The target was an HDOD domain-containing protein from Pseudomonas.

Target sequence: MSLDDPKLSPLTFRAWSGYNNAGIAAVAIGSVLRHTRSLSLAKALLIMPIVMHSEMTKFLASERTRSREVASLLAIRPDFVANFDRRFHSSLAHSVNAIQLLHQLGYLNFDTVLTETTPFVVSKEFGKRAALIAKASSEIAHLLQTSEDDLYLNLRVEL

Starting binder sequence: MKNVKKFFLKEFKKLVFNKNMSDKDIYKLAKQLLKILEMDRKGKSDKEIEKVAKKFLKELKKSQ

Here is the predicted structure of the unmutated complex.
């Protein structure tokens, strides 16, 4: 049987892989949630716009990257925030769809905050972008430890 | 008094997890939830938040 884990089956893989931004968002949110264990909705919605920026993702995935608060990171790389607001708004629906997908597949529960129920594992079949996102996810989780007010201010999100 | 934030979050979950919503409506709902969460963090009264939430829910129902 090629289906060892129903949540990681070929059907689940096809549903997310490469077809839409919701799949990428699910990989990103699921990977970060492994490090945070729980996460507010407001913070979770910042993840997809981060990974939409390829240079930011590569920077955060680097083994030589020191963990930083978001304000310190943007002081050295202000280019990462230049169009963040546009990335945030264009990805918002995709992020919600990804949360719904992760919930439907049993990877998270959503009461007042998102909580991990089953670890989301990125395999080679998910592709190079998914692997890069998984590698960046620890540093993304660290950035998200600051308050929601500080995050939205520093990332220049206009609601 | 019920926490308007908690009520709106519960409605968000119901709509997202139990309805087949368009991306446009999902965007509007998520954006409004974030505004309500921001209002709460900034100390807006429950009545002020409730007024905004009720207006939004009326608009959402009309678009469906």
């Amino acid at each position: 049987m090629s289906l060892d884990d129903p949540k990681l089956s070929p059907l689940t893989f096809r549903a997310w892989s490469g077809y839409n931004n919701a799949g990428i968002a699910a990989v990103a949110i699921g990977s970060v949630l492994r490090h945070t264990r729980s996460l507010s909705l407001a913070k979770a919605l910042l993840i997809m716009p981060i990974v939409m920026h390829s240079e930011m993702t590569k920077f955060l995935a680097s083994e030589r990257t020191r963990s930083r608060e978001v304000a310190s990171l943007l002081a050295i790389r202000p280019d990462f925030v230049a169009n963040f607001d546009r990335r945030f708004h264009s990805s918002l629906a995709h992020s919600v769809n990804a949360i719904q997908l992760l919930h439907q597949l049993g990877y998270l529960n959503f009461d007042t905050v998102l909580t991990e129920t089953t670890p989301f594992v990125v395999s080679k079949e998910f592709g190079k972008r998914a692997a890069l996102i998984a590698k960046a996810s620890s540093e993304i989780a660290h950035l998200l430890q600051t308050s929601e007010d500080d995050l939205y201010l520093n990332l220049r999100v206009e609601l | 008094m019920k926490n308007v934030k908690k009520f709106f979050l519960k409605e968000f979950k119901k709509l997202v997890f139990n309805k087949n919503m368009s991306d446009k409506d999902i965007y509007k709902l998520a954006k409004q939830l974030l505004k309500i969460l921001e209002m709460d963090r900034k100390g807006k009264s429950d009545k002020e938040i409730e007024k905004v939430a009720k207006k939004f829910l009326k608009e959402l129902k009309k678009s469906q």

All structures and binding changes described here were predicted by computation, and none was observed experimentally.

## Trial 1: positions 34 and 38

With phenylalanine in place of the binder's Leu34 and serine in place of Glu38, computed binding fell sharply. Leu34 had rested against target Ala42, Leu45, Phe88 and Leu159, whereas Glu38 only grazed Leu159. The variant could not be placed reliably on the target. An aromatic ring may have been too bulky for this hydrophobic pocket, and the starting design remained the incumbent.

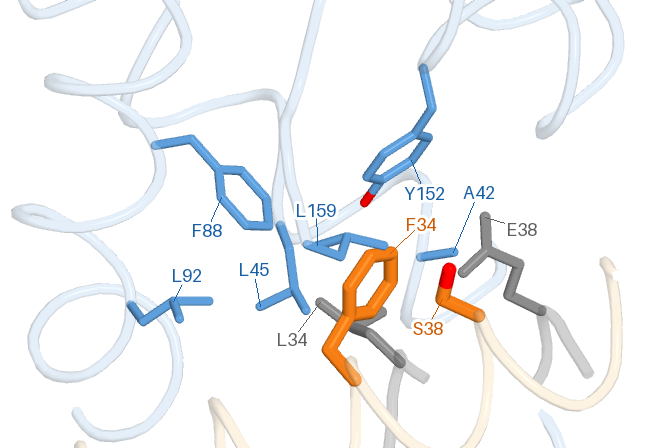
Phenylalanine in place of Leu34 and serine in place of Glu38 near target Ala42, Leu45, Phe88 and Leu159, with old side chains gray, new ones orange and target residues blue. In every panel, a dashed line is a polar contact in that particular model; the text counts only contacts that most of the models share.

## Trial 2: positions 31, 33 and 34

Glutamine in place of both Lys31 and Leu33, with tyrosine in place of Leu34, was predicted to bind far more weakly. Lys31 had contacted target His89 and Leu159, and Leu33 had touched target Leu41. Again no dependable binding arrangement emerged. Crowding at position 34 was a plausible cause, as was putting a polar amide beside the target's leucine.

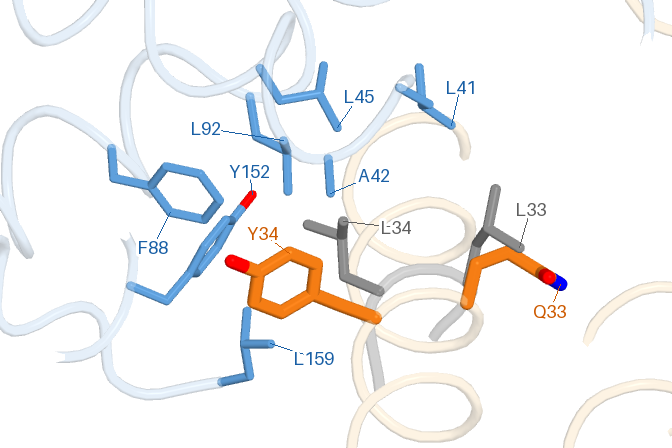
Tyrosine in place of Leu34 and glutamine in place of Leu33, overlaid on the earlier pose near target Leu41, Ala42, Leu45 and Phe88.

## Trial 3: positions 13 and 27

Alanine in place of Lys13 and aspartate in place of Tyr27 sent computed binding steeply down. Lys13 had formed a salt bridge with target Asp111 and hydrogen bonds to the backbone of Phe110 and Asp111; alanine kept only a contact with Phe110. Tyr27 had hydrogen-bonded to target His89 and covered His89 and Leu92, which the short aspartate scarcely reached. A new salt bridge from binder Lys10 to Asp111 apparently could not compensate.

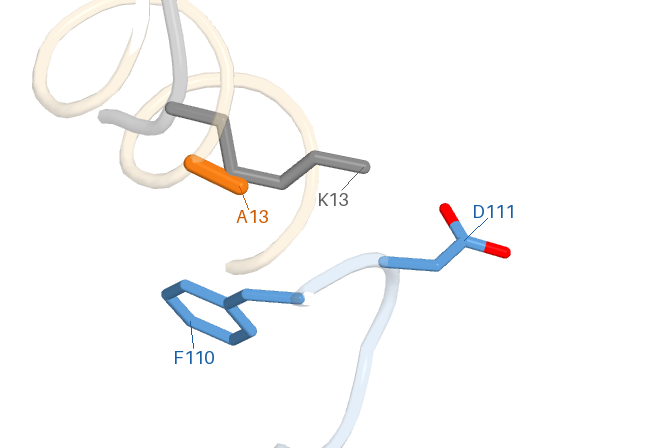
Alanine in place of Lys13, beside target Phe110 and Asp111.

## Trial 4: positions 23, 26 and 35

The design with serine in place of Asp23, glutamate in place of Ile26 and tyrosine in place of Lys35 was predicted to bind much more weakly. Asp23 had hydrogen-bonded to target Asn97, Ile26 had lain against Ala93 and Val96, and Lys35 had touched Leu159. The variant's placement was too uncertain to interpret, although a carboxylate may have been poorly suited to the nonpolar surface under position 26.

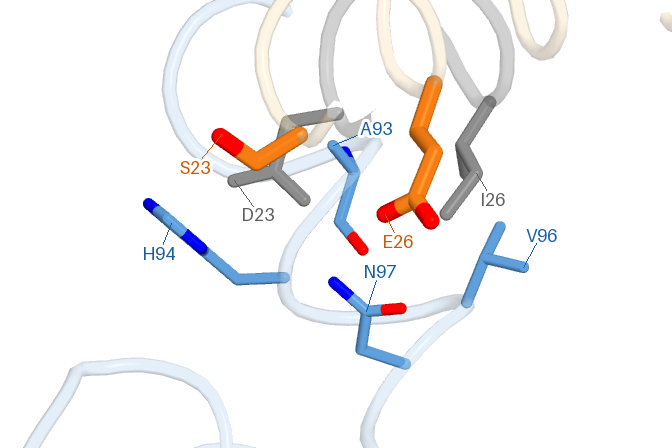
Glutamate in place of Ile26 and serine in place of Asp23, overlaid on the earlier pose near target Ala93, Val96 and Asn97.

## Trial 5: positions 12, 17 and 31

Tryptophan in place of Phe12, tyrosine in place of Phe17 and arginine in place of Lys31 lowered computed binding substantially. Phe12 had spanned target Leu41, Val96 and Phe110, but tryptophan lost Val96. Tyr17 retained target His103 while giving up packing against Gln100 and Phe110. Tyr17 and Arg31 gained hydrogen bonds to the target backbone at Phe110 and Leu159, respectively, which seemingly did not repay the disturbed packing.

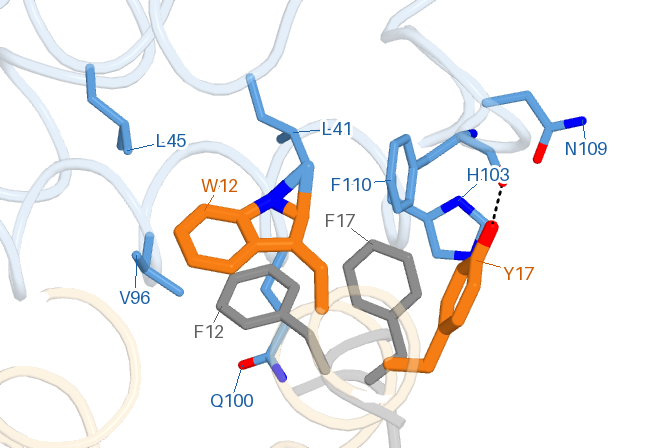
Tyrosine in place of Phe17 and tryptophan in place of Phe12, near target Leu41, Val96, Gln100, His103 and Phe110.

## Trial 6: positions 10 and 13

With arginine in place of both Lys10 and Lys13, computed binding went up. Lys10 had made no lasting contact, whereas Arg10 formed a salt bridge with target Asp111. Arg13 preserved the existing bridge to Asp111 and the hydrogen bond to the Phe110 backbone. Arginine's longer reach may have helped, as may new contacts from binder Lys6 to target Thr112 and binder Leu9 to target Leu41. This design became the incumbent.

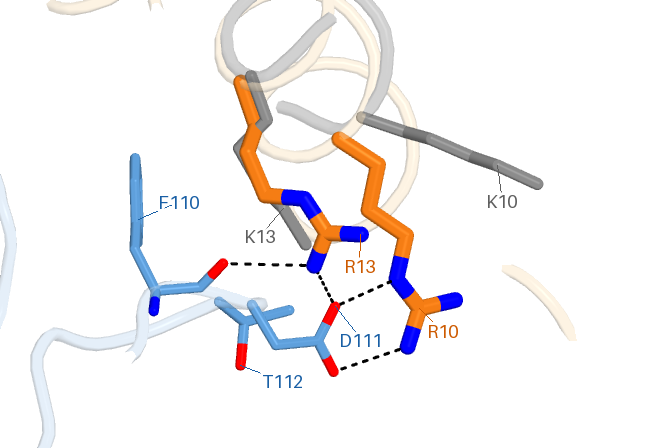
Arginine in place of Lys13 and Lys10, beside target Phe110, Asp111 and Thr112.

## Trial 7: positions 16 and 17

Glutamine in place of Val16 and tyrosine in place of Phe17 produced a large drop in computed binding. Val16 had touched target Val96 and hydrogen-bonded through its backbone to Gln100. Both new residues contacted only target His103, and binder Leu9 lost target Leu41 and Thr112. The more polar pair appeared to unseat the first helix from its hydrophobic patch.

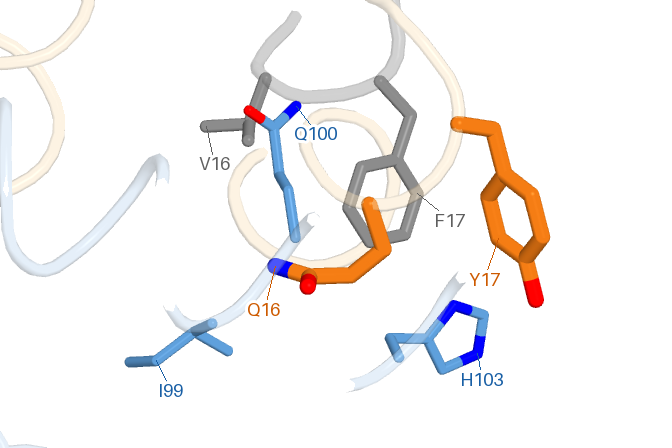
Glutamine in place of Val16 and tyrosine in place of Phe17 near target Ile99, Gln100 and His103, with the old binder overlaid on the new pose.

## Trial 8: positions 24 and 33

The design with glutamate in place of Lys24 and phenylalanine in place of Leu33 was predicted to bind more tightly. Leu33 had only brushed target Leu41, while the larger ring settled against Leu41 and Ala42, probably filling spare hydrophobic space. Position 24 made no persistent contact before or after, though an indirect contribution could not be excluded. Both replacements were carried forward.

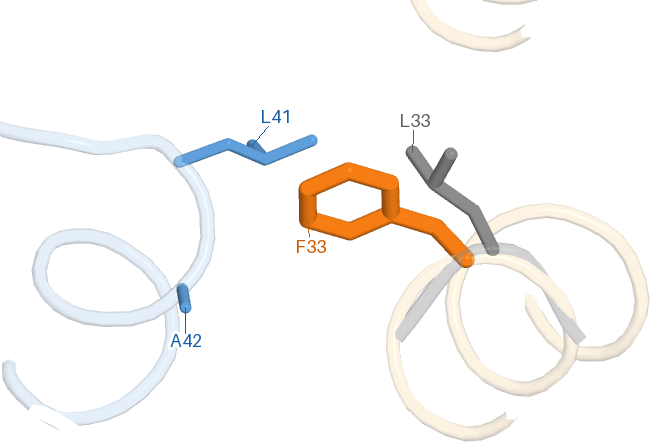
Phenylalanine in place of Leu33, beside target Leu41 and Ala42.

## Trial 9: positions 14, 21 and 26

Aspartate in place of Lys14, leucine in place of Met21 and lysine in place of Ile26 raised computed binding. Lys26 gave up isoleucine's contact with target Ala93 but kept Val96 and added hydrogen bonds to Asn97 and Gln100. Lysine plausibly suited this boundary, with its hydrocarbon stem over the valine and its amine reaching the amides. Positions 14 and 21 did not engage the target, and their contribution was not isolated. All three replacements entered the incumbent.

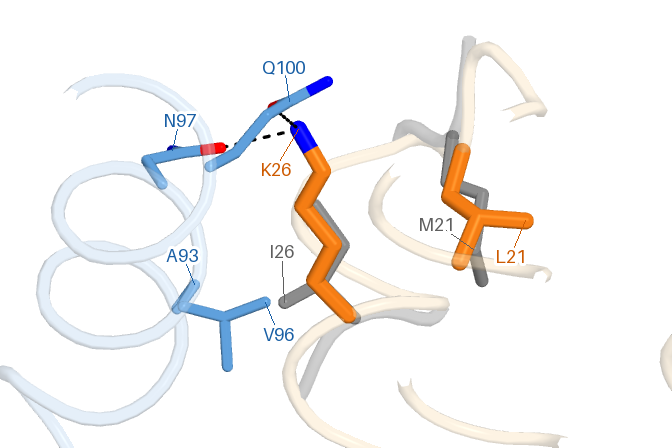
Lysine in place of Ile26 and leucine in place of Met21, with target Ala93, Val96, Asn97 and Gln100.

## Trial 10: positions 9, 27 and 31

With phenylalanine in place of Leu9 and arginine in place of both Tyr27 and Lys31, computed binding went down. Leu9 had contacted target Leu41, Phe110 and Thr112, of which phenylalanine kept only Thr112, suggesting a poorer fit. Arg27 retained target Leu92 but lost His89. Arg31 again hydrogen-bonded to the target's Leu159 backbone, apparently without offsetting these losses.

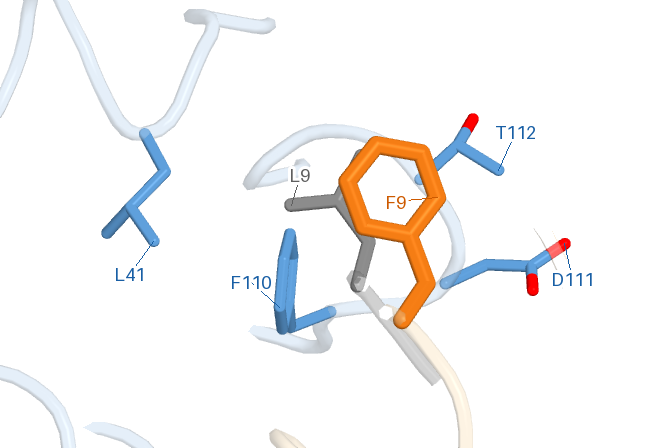
Phenylalanine in place of Leu9, near target Leu41, Phe110 and Thr112.

## Trial 11: positions 10 and 64

Lysine in place of Arg10 and isoleucine in place of Gln64 left computed binding essentially unchanged. Position 10 lost its salt bridge to target Asp111, while binder Arg13 gained hydrogen bonds to the backbone of Phe110 and Asp111, perhaps in compensation. The terminal residue had no stable target contact in either form. The incumbent was retained.

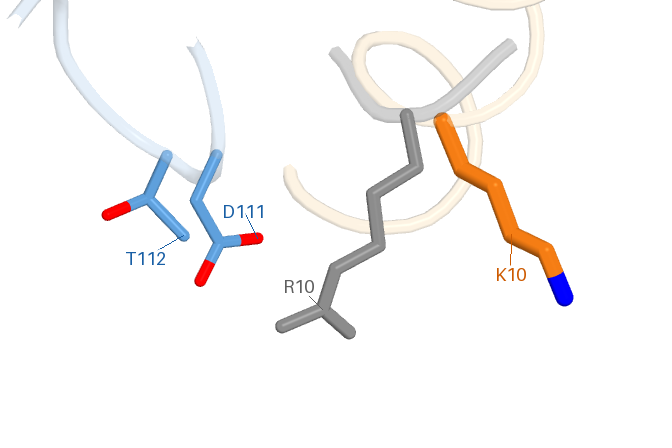
Lysine in place of Arg10, near target Asp111 and Thr112.

## Trial 12: positions 10 and 13

Lysine in place of both Arg10 and Arg13 was predicted to bind about as tightly as the incumbent, which was kept. The bridge from position 10 disappeared, but Lys13 maintained its own to target Asp111 and hydrogen-bonded to the backbone of Phe110 and Asp111. The earlier advantage of the arginines thus seemed to depend on the surrounding sequence.

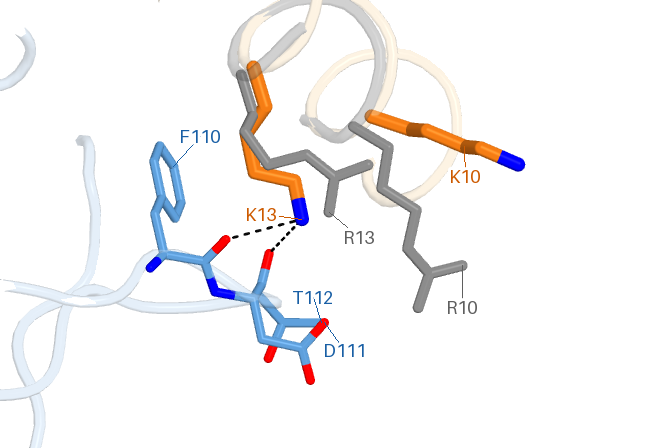
Lysine in place of Arg13 and Arg10, beside target Phe110, Asp111 and Thr112.

## Trial 13: positions 12, 27 and 35

Valine in place of Phe12, lysine in place of Tyr27 and leucine in place of Lys35 reduced computed binding. The small valine lost target Val96 and hardly reached Leu41 and Phe110, probably leaving a gap. Lys27 still lay against target His89 and Leu92 but lacked tyrosine's hydrogen bond. Leu35 contacted target Leu159, as lysine had.

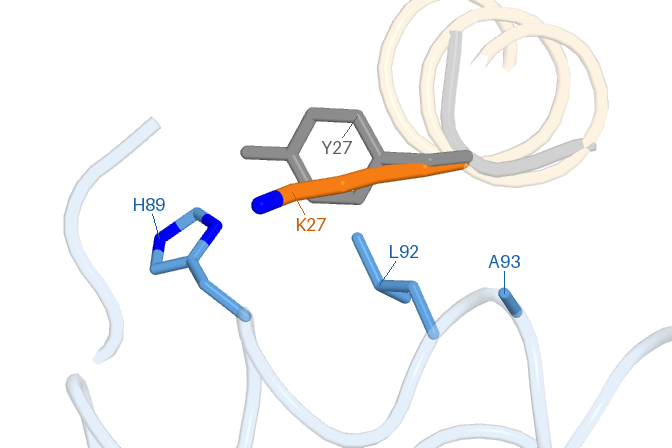
Lysine in place of Tyr27, beside target His89, Leu92 and Ala93.

## Trial 14: positions 10 and 30

With tyrosine in place of Arg10 and histidine in place of Ala30, the binder was predicted to bind far more weakly. No trustworthy complex was obtained. Because the salt bridge at position 10 had already appeared dispensable, histidine was the likelier cause. Ala30 had sat against target Leu92, where a bulky, polar ring may not have fitted.

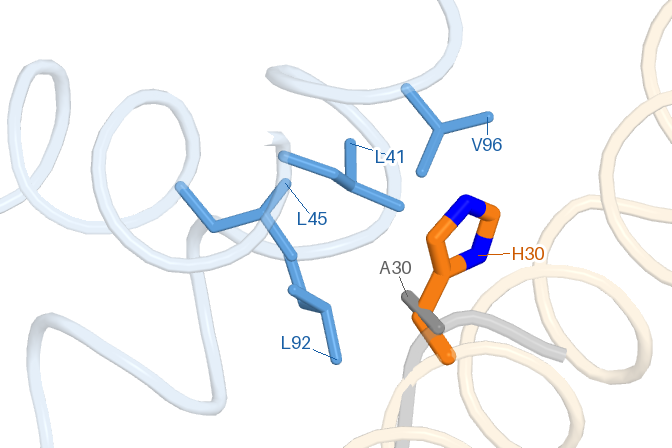
Histidine in place of Ala30, near target Leu41, Leu45, Leu92 and Val96.

## Trial 15: positions 26, 33 and 38

Tyrosine in place of Lys26, tryptophan in place of Phe33 and aspartate in place of Glu38 made little difference to computed binding. Tyr26 lost lysine's hydrogen bonds but covered target Ala93, Val96 and Asn97, possibly an even exchange. Trp33 kept target Leu41 without Ala42, and Asp38 maintained contact with Leu159. Binder Asp23 lost its hydrogen bond to target Asn97. The incumbent stayed.

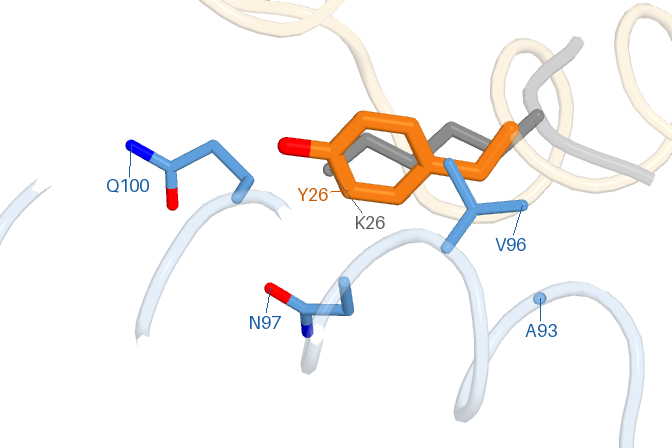
Tyrosine in place of Lys26, beside target Ala93, Val96, Asn97 and Gln100.

## Trial 16: positions 12, 13 and 37

Computed binding dropped markedly with leucine in place of Phe12, lysine in place of Arg13 and phenylalanine in place of Leu37. Like tryptophan and valine before it, Leu12 failed to contact target Val96. Phe37 lost leucine's marginal contacts with target Ala42 and Glu148. Lys13 kept the salt bridge to Asp111 and had been tolerated earlier, so the other replacements were more probably responsible.

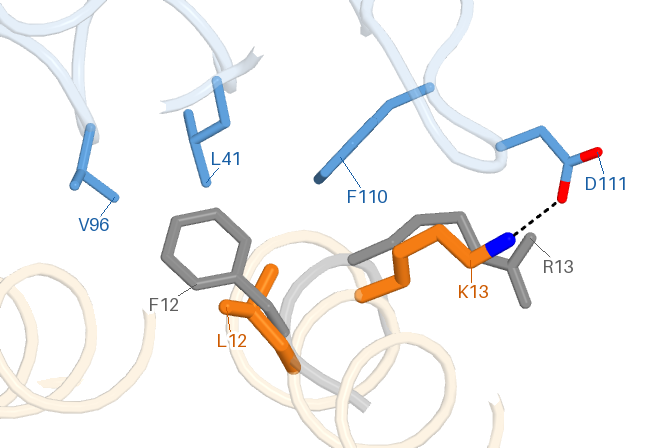
Leucine in place of Phe12 and lysine in place of Arg13, near target Leu41, Val96, Phe110 and Asp111.

## Final design and interface preferences

The best design came from trial 9 and carried Arg10, Arg13, Asp14, Leu21, Glu24, Lys26 and Phe33. It was predicted to bind far more tightly than the starting design, with a confidently modelled interface.

Final binder sequence: MKNVKKFFLREFRDLVFNKNLSDEDKYKLAKQFLKILEMDRKGKSDKEIEKVAKKFLKELKKSQ

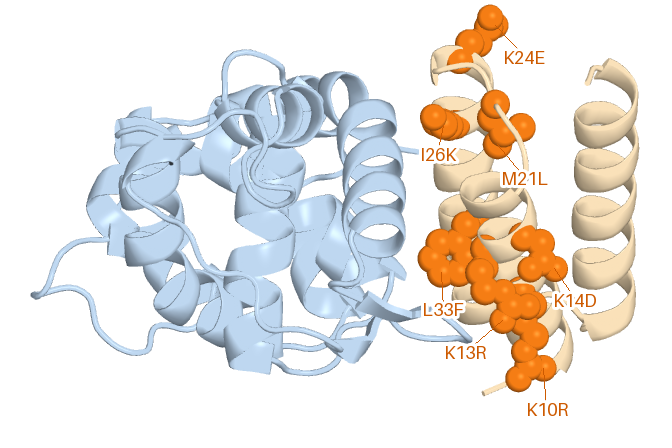
The final complex, with the target pale blue, the binder pale orange and side chains that differ from the start shown as orange spheres.

Replacements were always tested in combination, so preferences at individual positions remained inferences. The predictions favored a closely fitted hydrophobic core. On the first helix, binder Leu9, Phe12, Val16 and Phe17 covered the target surface around Leu41, Val96, Gln100 and Phe110. On the second, they favored a small Ala30 against target Leu92, an aromatic residue at position 33 beside Leu41, and Leu34 in the pocket around Ala42, Leu45 and Phe88.

At the edges, the predictions favored lysine or arginine at binder position 13 facing target Asp111, and Tyr27 hydrogen-bonded to target His89. Position 26 accommodated lysine or tyrosine, both able to span target Val96 and Asn97. Changes to avoid, on this evidence, were resizing Phe12, enlarging Leu9, Ala30 or Leu34, adding polarity at positions 16, 17 or 33, and placing acidic residues at 26 or 27.